Shaping a nanobody against ribosomal protein bS18 alanine N-acetyltransferase

How does a binder settle onto a surface where greasy side chains, charged groups and exposed backbone lie side by side? Covering the first is favorable, but burying the others costs energy unless they find partners. This is the problem facing a nanobody aimed at the [ribosomal protein bS18]-alanine N-acetyltransferase of Gammaproteobacteria.

The target sequence is: MSAEARTRPELRRMQLADIDRVMVIERQAYDYPWTARIFQDCLKVGYDGWVLSVDGRQVGHAILTVAAGEAHLLNLTVDPRWQGYGLGRFMLRRLLGYACGERAEALFLEVRPSNAAAVQLYRSEGFEHIGTRPRYYPLPSGREDAWVLRRSCEEPAGA

The starting nanobody is: EVQLVESGGGLVQPGGSLTLSCAASGFSVILKDMAWYRQAPGKKRELVAGINFLDYLNYDDSVKGRFTISRDNAKNSVYLQMNSLRAEDTAVYYCAREPLFSINGKPDVWGQGTLVTVSS

Structure prediction before any mutation:
């Protein structure tokens, strides 16, 4: 059996030019995708946008903001065709390390309780459910709560 | 220096309409969780309407279908359009910013409030 070429995932800063590819992935990943305008606004206001590449192929993205001793992960997305390779965990750990290095005390995120895969990833990486925003997310009929999860920078990331 | 200033309150007859405005300064309303709360005399302050950073809207059941929250990024402002007003809508209305991912869901910035009186 020949050795598989090792592909190393790389994170880099998102630029406006990346947003068309971001939107291809975003629309494939979610029933309620963000819009291109939301990603553009994030970059305009100075949030930290990131793109994930494997062998030069853009396969994921994230939006993070770090301010006032807190970090907020607003979007964490992997191309559905690349899920199951640990890329979401890879990004999460790198972004947690970045946020803690920027002197955040903790990383916060909001997640649909019905997004079982994301909830499982976050819990396995030491995030704790600390609050609930009632009826925050839309559904086709009604609203779904948002769970607020928190991970302290005082604990080692996923090691 | 971070401020929210409400305007547009006043006296209105039942069935009437008002538009409340909330001008933000010291920060941009772009991608913020913003909300309107109200407090009637002798009652607790309660959420009326919210608009999250993705522009998802949330309304208290008592105002659903009558009130509309909106955001104008160019004017750095949030609005509450209030239609079909009723006596029980009489309250001081507060514009608020909610911190992203707040553990308590409580606003971190409040306006001073604007009085709405619905009286026959």
């Amino acid at each position: 059996m020949s050795a598989e070429a090792r592909t190393r995932p790389e994170l880099r800063r998102m630029q406006l030019a990346d947003i068309d590819r971001v939107m291809v992935i975003e629309r494939q990943a979610y029933d309620y995708p963000w819009t291109a305008r939301i990603f553009q606004d994030c970059l305009k206001v100075g949030y930290d946008g990131w793109v994930l590449s494997v062998d030069g192929r853009q396969v994921g993205h994230a939006i993070l903001t770090v301010a006032a001793g807190e970090a907020h992960l607003l979007n964490l997305t992997v191309d559905p065709r690349w899920q199951g390779y640990g890329l979401g965990r890879f990004m999460l750990r790198r972004l947690l390390g970045y946020a803690c290095g920027e002197r955040a005390e903790a990383l916060f995120l909001e997640v649909r309780p019905s997004n079982a895969a994301a909830v499982q990833l976050y819990r396995s990486e030491g995030f704790e459910h600390i609050g609930t925003r009632p009826r925050y997310y839309p559904l086709p009929s009604g609203r779904e709560d948002a769970w607020v999860l928190r991970r302290s920078c005082e604990e080692p990331a996923g090691a | 220096e971070v401020q929210l200033v409400e305007s547009g309150g006043g006296l209105v007859q039942p069935g009437g309409s008002l538009t409340l405005s909330c001008a933000a300064s010291g920060f941009s309303v772009i991608l913020k969780d913003m909300a309107w709360y109200r407090q009637a005399p002798g009652k607790k302050r309660e959420l009326v309407a919210g608009i999250n950073f993705l522009d998802y809207l949330n309304y208290d059941d008592s105002v659903k279908g009558r009130f509309t929250i909106s955001r104008d990024n160019a004017k750095n402002s949030v609005y509450l359009q209030m239609n079909s007003l009723r006596a029980e809508d009489t309250a001081v209305y507060y514009c608020a910013r909610e911190p992203l991912f707040s553990i308590n869901g409580k606003p971190d910035v409040w306006g001073q409030g604007t009085l709405v009186t619905v009286s026959s």

All structures and shifts in binding here come from computation, not experiment. Numbering runs sequentially along each chain, without an antibody scheme. Residues belong to the nanobody unless marked as the target's, and each variant is built from and compared with the current lead, the best design so far.

Leu54, in the binding loop CDR2, rests against target Trp34 and Ile38. What is the predicted effect of L54A on binding? Positive. Alanine keeps only the tryptophan contact, which suggests that leucine crowds this spot. The change is carried forward.

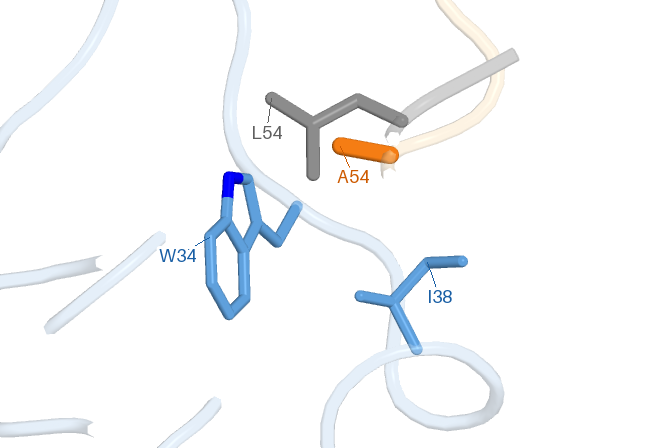
L54A is shown beside target Trp34 and Ile38, with the old side chain gray, the new one orange and the target's residues blue. Each close-up shows one of several predicted models, with close polar atoms joined by dashes; a bond that most other predictions lack is treated as absent in the text.

Asp33 in CDR1 forms a salt bridge with target Arg133. Tyr56 in CDR2 meets target Tyr32, Tyr137 and Pro138, while Phe101 in CDR3 lies against target His72, Leu74, Phe108, Leu109 and Glu110. What are D33F, Y56K and F101L together likely to do to binding? Likely diminish it greatly. No reliable bound arrangement emerges, so the new contacts are unknown and no single change can be blamed.

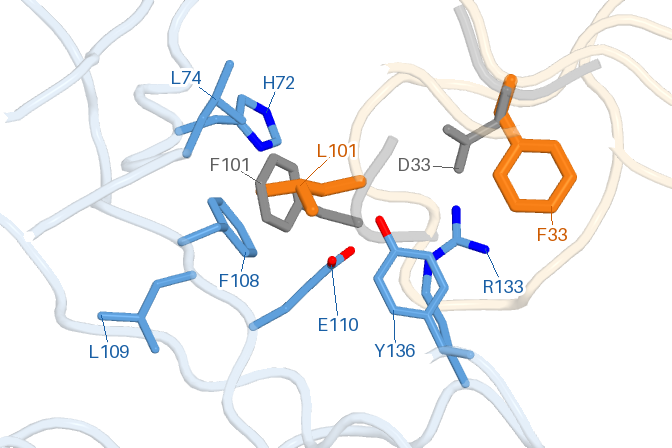
F101L and D33F are shown with target His72, Leu74, Phe108 and Arg133.

Asn52 in CDR2 hydrogen-bonds to target Tyr136, and Ala54 touches target Trp34. Is predicted binding gained or reduced with N52F and A54L? Sharply reduced. Phe52 leans on target Arg133 and Tyr136 without the hydrogen bond, and Leu54 again reaches target Ile38. Losing a polar partner may compound the crowding.

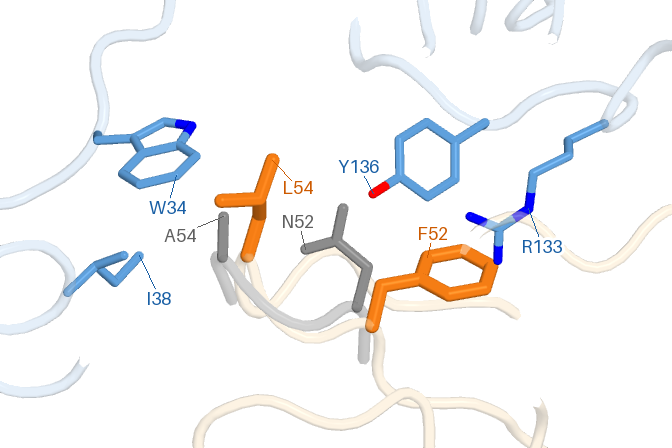
A54L and N52F are shown with target Trp34, Ile38, Arg133 and Tyr136.

The backbone of Leu57 in CDR2 hydrogen-bonds to target Arg143, and Phe101 covers the patch around target Phe108. Is L57H with F101E a predicted gain in affinity? No, it is a large loss. His57 keeps the backbone bond, but Glu101 loses target Leu74, Leu109 and Glu110 and approaches target Glu70. Lost packing and repulsion between acids are plausible causes.

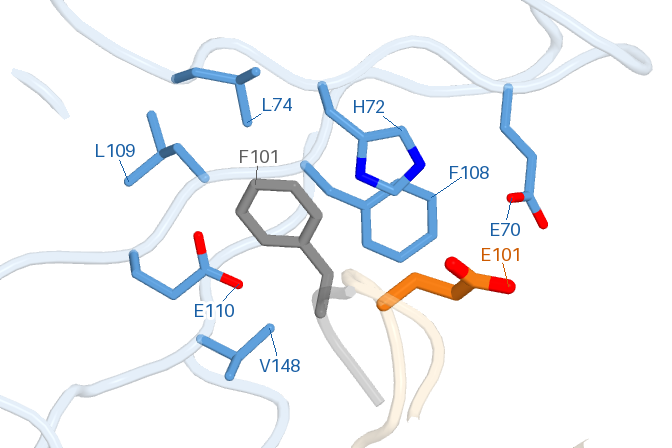
F101E is shown with target Glu70, His72, Leu74 and Phe108.

Ile30 in CDR1 touches Asp41 on a target helix. How should I30L rank against the current lead in predicted binding? About level. Leucine also reaches target Val45, to no evident benefit, so either side chain seems to serve. Ile30 stays.

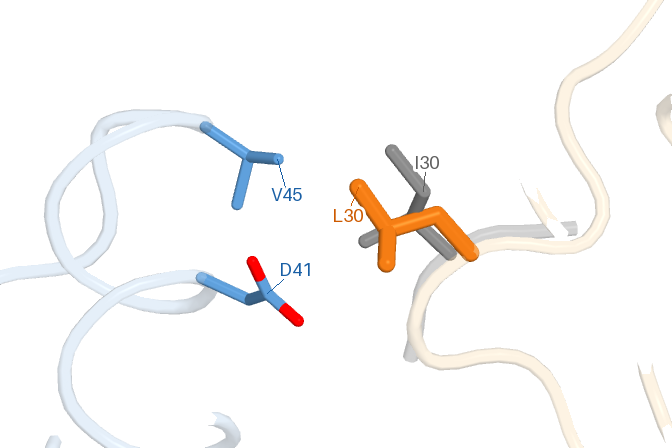
I30L is shown with target Asp41 and Val45.

In CDR3, Leu100 grazes target His72, while Asn104 and Gly105 make no lasting contact. What is the expected affinity change for L100R, N104G and G105N? An increase. Arg100 lies along target His72 and Leu74 and hydrogen-bonds to target Tyr47, a setting that seems to suit a long side chain with a polar tip. Gly104 pairs backbone to backbone with target Thr132, and Asn105 brushes target Arg133 and Pro134. All three changes enter the current lead.

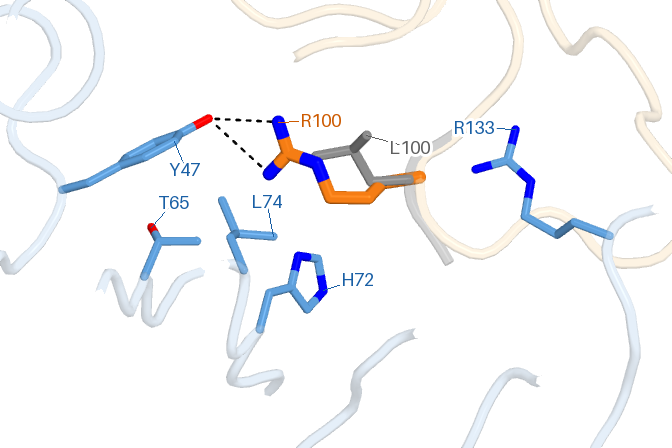
L100R is shown with target Tyr47, His72 and Leu74.

Asn52 bonds to target Tyr136, Asn58 in CDR2 rests on target Arg143, and Ile103 in CDR3 meets target Ile130 and Gly131. What is the predicted effect of N52D, N58D and I103L on binding? Strongly negative. Yet Asp52 keeps its bond, Asp58 gains a salt bridge to target Arg143, and Leu103 adds target Val148. These contacts do not explain the drop, though Arg100 letting go of target Tyr47 and Leu74 may contribute.

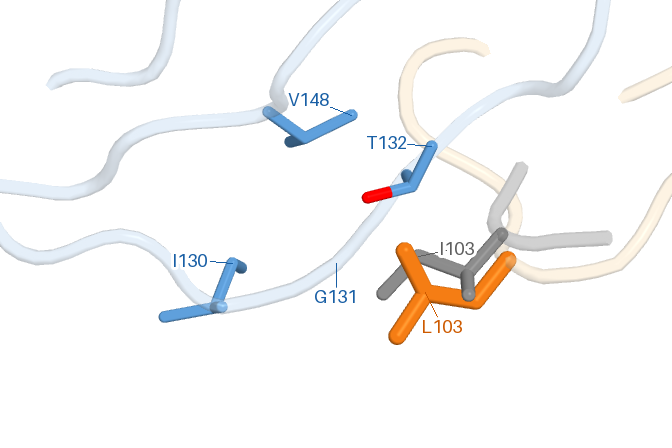
I103L is shown with target Ile130, Gly131 and Val148.

Tyr56 nestles among target Tyr32, Tyr137 and Pro138, while Arg100 holds target Tyr47, His72 and Leu74. What are Y56R and R100L likely to do to binding? Likely diminish it. Arg56 preserves a hydrogen bond to the backbone of target Tyr32 but loses the ring's packing, and Leu100 only skims the surface. Either loss could matter.

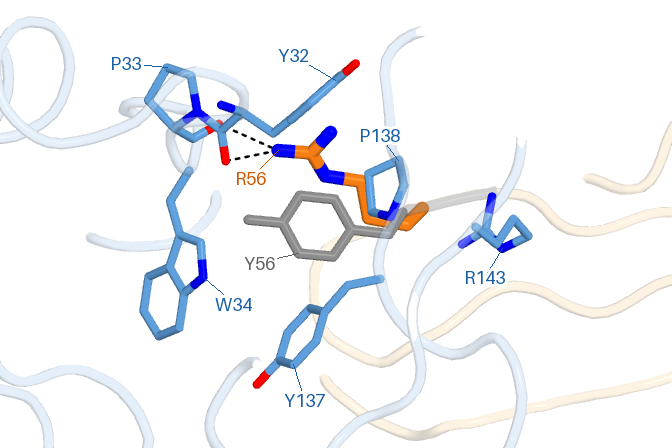
Y56R is shown with target Tyr32, Tyr137 and Pro138.

Asn105 lightly touches target Arg133 and Pro134. Is modelled binding gained or reduced with N105G? Neither; it is about the same. Glycine makes no lasting contact, which suggests that the earlier CDR3 gain comes from position 100, 104 or both. Asn105 stays.

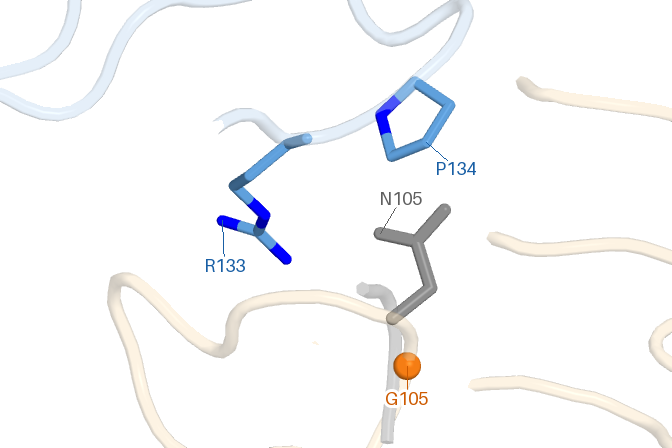
N105G is shown with target Arg133 and Pro134.

Asp33 pairs with target Arg133, while the backbones of Leu57 and Gly104 bond to target Arg143 and Thr132, respectively. Do D33V, L57W and G104A raise predicted affinity? No, it falls steeply. Trp57 keeps its backbone bond, but Val33 and Ala104 both disengage, making their lost polar links the likely cost.

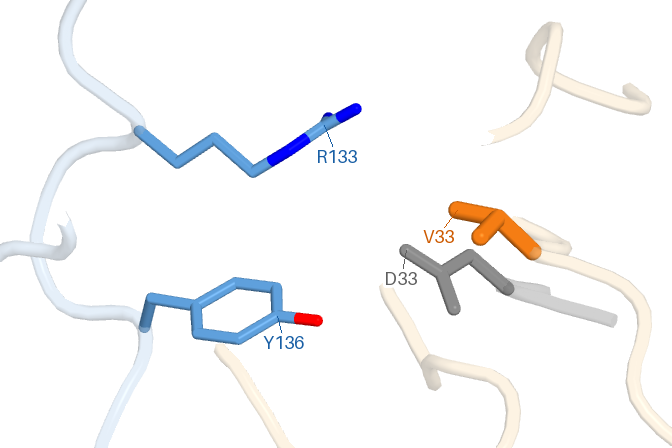
D33V is shown with target Arg133 and Tyr136.

Glu98 in CDR3 also forms a salt bridge with target Arg133, and Gly104 bonds to target Thr132. How should E98I with G104D rank in predicted binding? Above the current lead, which it replaces. Ile98 hardly reaches the arginine, and Asp104 keeps the backbone bond. Meanwhile, the Phe101 backbone bonds to target Glu110 and Asn105 settles against target Arg133. The loop may sit better overall, though neither change can take sole credit.

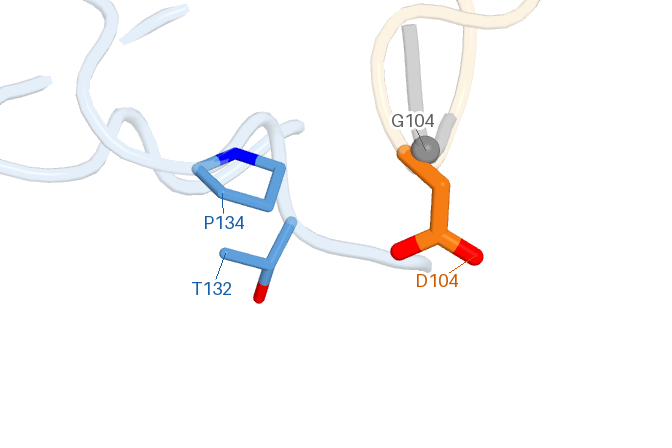
G104D is shown with target Thr132 and Pro134.

Ala54 touches target Trp34, while the backbones of Leu57 and CDR3's Ser102 bond to target Arg143 and Arg133, respectively. What is the expected affinity change for A54V, L57F and S102P? A decrease. Phe57 keeps its bond, but Pro102, which lacks a backbone amide hydrogen, loses contact, and the Asp33 salt bridge disappears. Val54 reaches target Ile38, so crowding may add to the weaker hold on target Arg133.

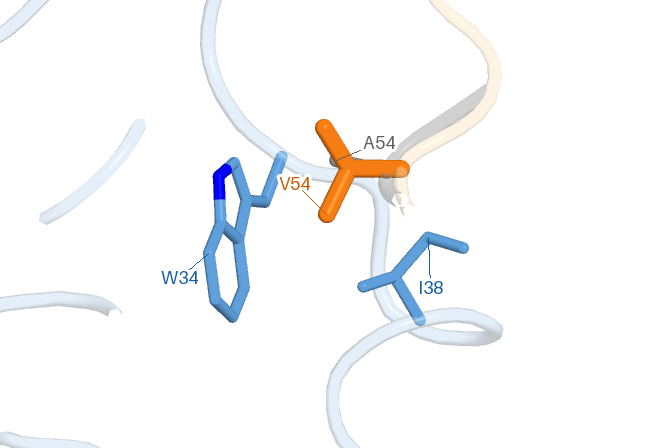
A54V is shown with target Trp34 and Ile38.

In the current lead, Asp33 still pairs with target Arg133. What is the predicted effect of D33I alone on binding? Strongly negative. Isoleucine merely grazes target Tyr136, and Asn58 loses target Arg143. This isolated change is the clearest sign that Asp33 matters, probably through its salt bridge.

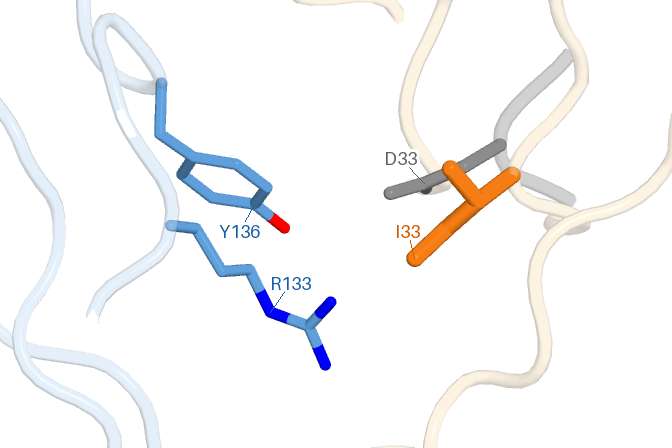
D33I is shown with target Arg133 and Tyr136.

Leu31 in CDR1 fits among target Ile38, Asp41, Cys42 and Tyr47, and Asp104 bonds to target Thr132. What are L31P and D104T likely to do to binding? Likely diminish it greatly. Pro31 retains only target Tyr47, Thr104 disengages, and Arg100 loses its bond to that tyrosine. Both loops appear to be unsettled.

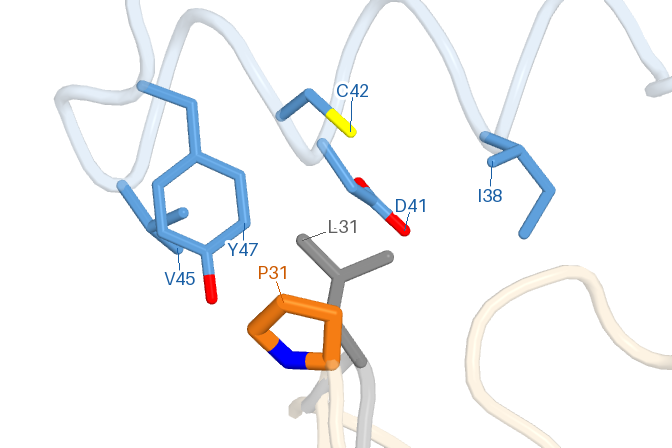
L31P is shown with target Ile38, Asp41, Cys42 and Tyr47.

Ile98 makes only glancing contact with target Arg133. Is predicted binding gained or reduced with I98D? Greatly reduced. Aspartate also just grazes the arginine, forming no salt bridge. Phe101 loses its bond to target Glu110, and Asn105 releases target Arg133. Being shorter than glutamate, aspartate may bring a charge that it cannot pair.

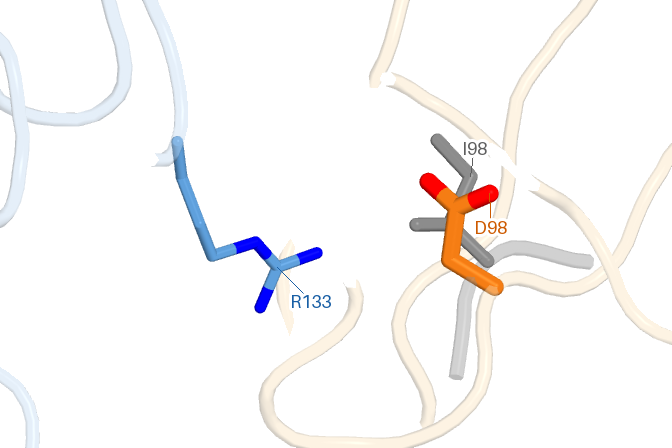
I98D is shown with target Arg133.

Phe53 in CDR2 lies against target Trp34 and Leu74, Ile103 meets target Gly131 and Val148, and Asn105 hydrogen-bonds to target Arg133 and the backbone of target Pro134. Do F53L, I103Y and N105W improve computed affinity? No, they lower it substantially. Leu53 keeps the same neighbors, Tyr103 shifts to target Ile130, and Trp105 finds no stable partner. The bulkier CDR3 side chains may fit poorly, though their effects are not separated from that of F53L.

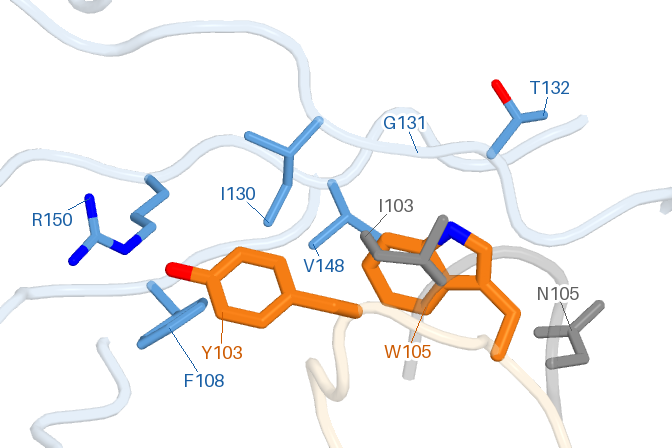
I103Y and N105W are shown near target Ile130, Gly131 and Val148, with the old binder laid onto the new pose.

The best design overall carries L54A, E98I, L100R, N104D and G105N relative to the start, and its predicted binding is far better, with a confidently modelled interface.

Its sequence is: EVQLVESGGGLVQPGGSLTLSCAASGFSVILKDMAWYRQAPGKKRELVAGINFADYLNYDDSVKGRFTISRDNAKNSVYLQMNSLRAEDTAVYYCARIPRFSIDNKPDVWGQGTLVTVSS

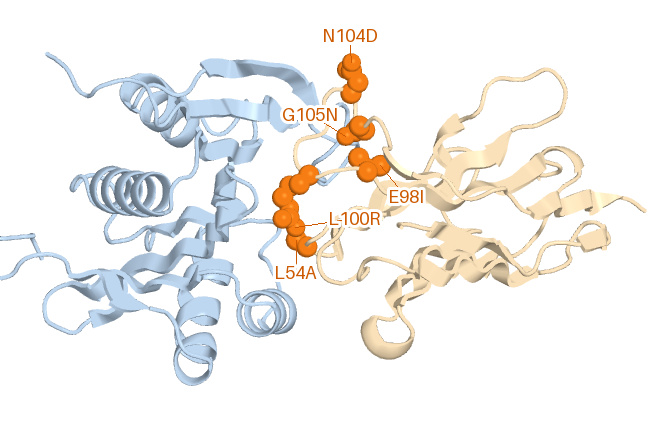
The final complex is shown with the target pale blue, the binder pale orange and the side chains that differ from the start as orange spheres.

What, then, does this target want? The predictions favor hydrophobic anchors: Leu31 against the target helix, Phe53 and Tyr56 beside the target's loop aromatics, Phe101 on its strands, and an aliphatic Ile103 nearby. They prefer a small alanine at 54 and accept either isoleucine or leucine at 30.

Around these anchors, they favor well-placed polar links: Asp33 to target Arg133, Asn52 to target Tyr136, Arg100 to target Tyr47, and backbone bonds from positions 57, 102 and 104. They disfavor hydrophobic residues at 33 and aspartate at 98. Less certainly, since the changes come in groups, they also disfavor an acid at 101, proline at 31 or 102, and large aromatics at 52, 103 or 105.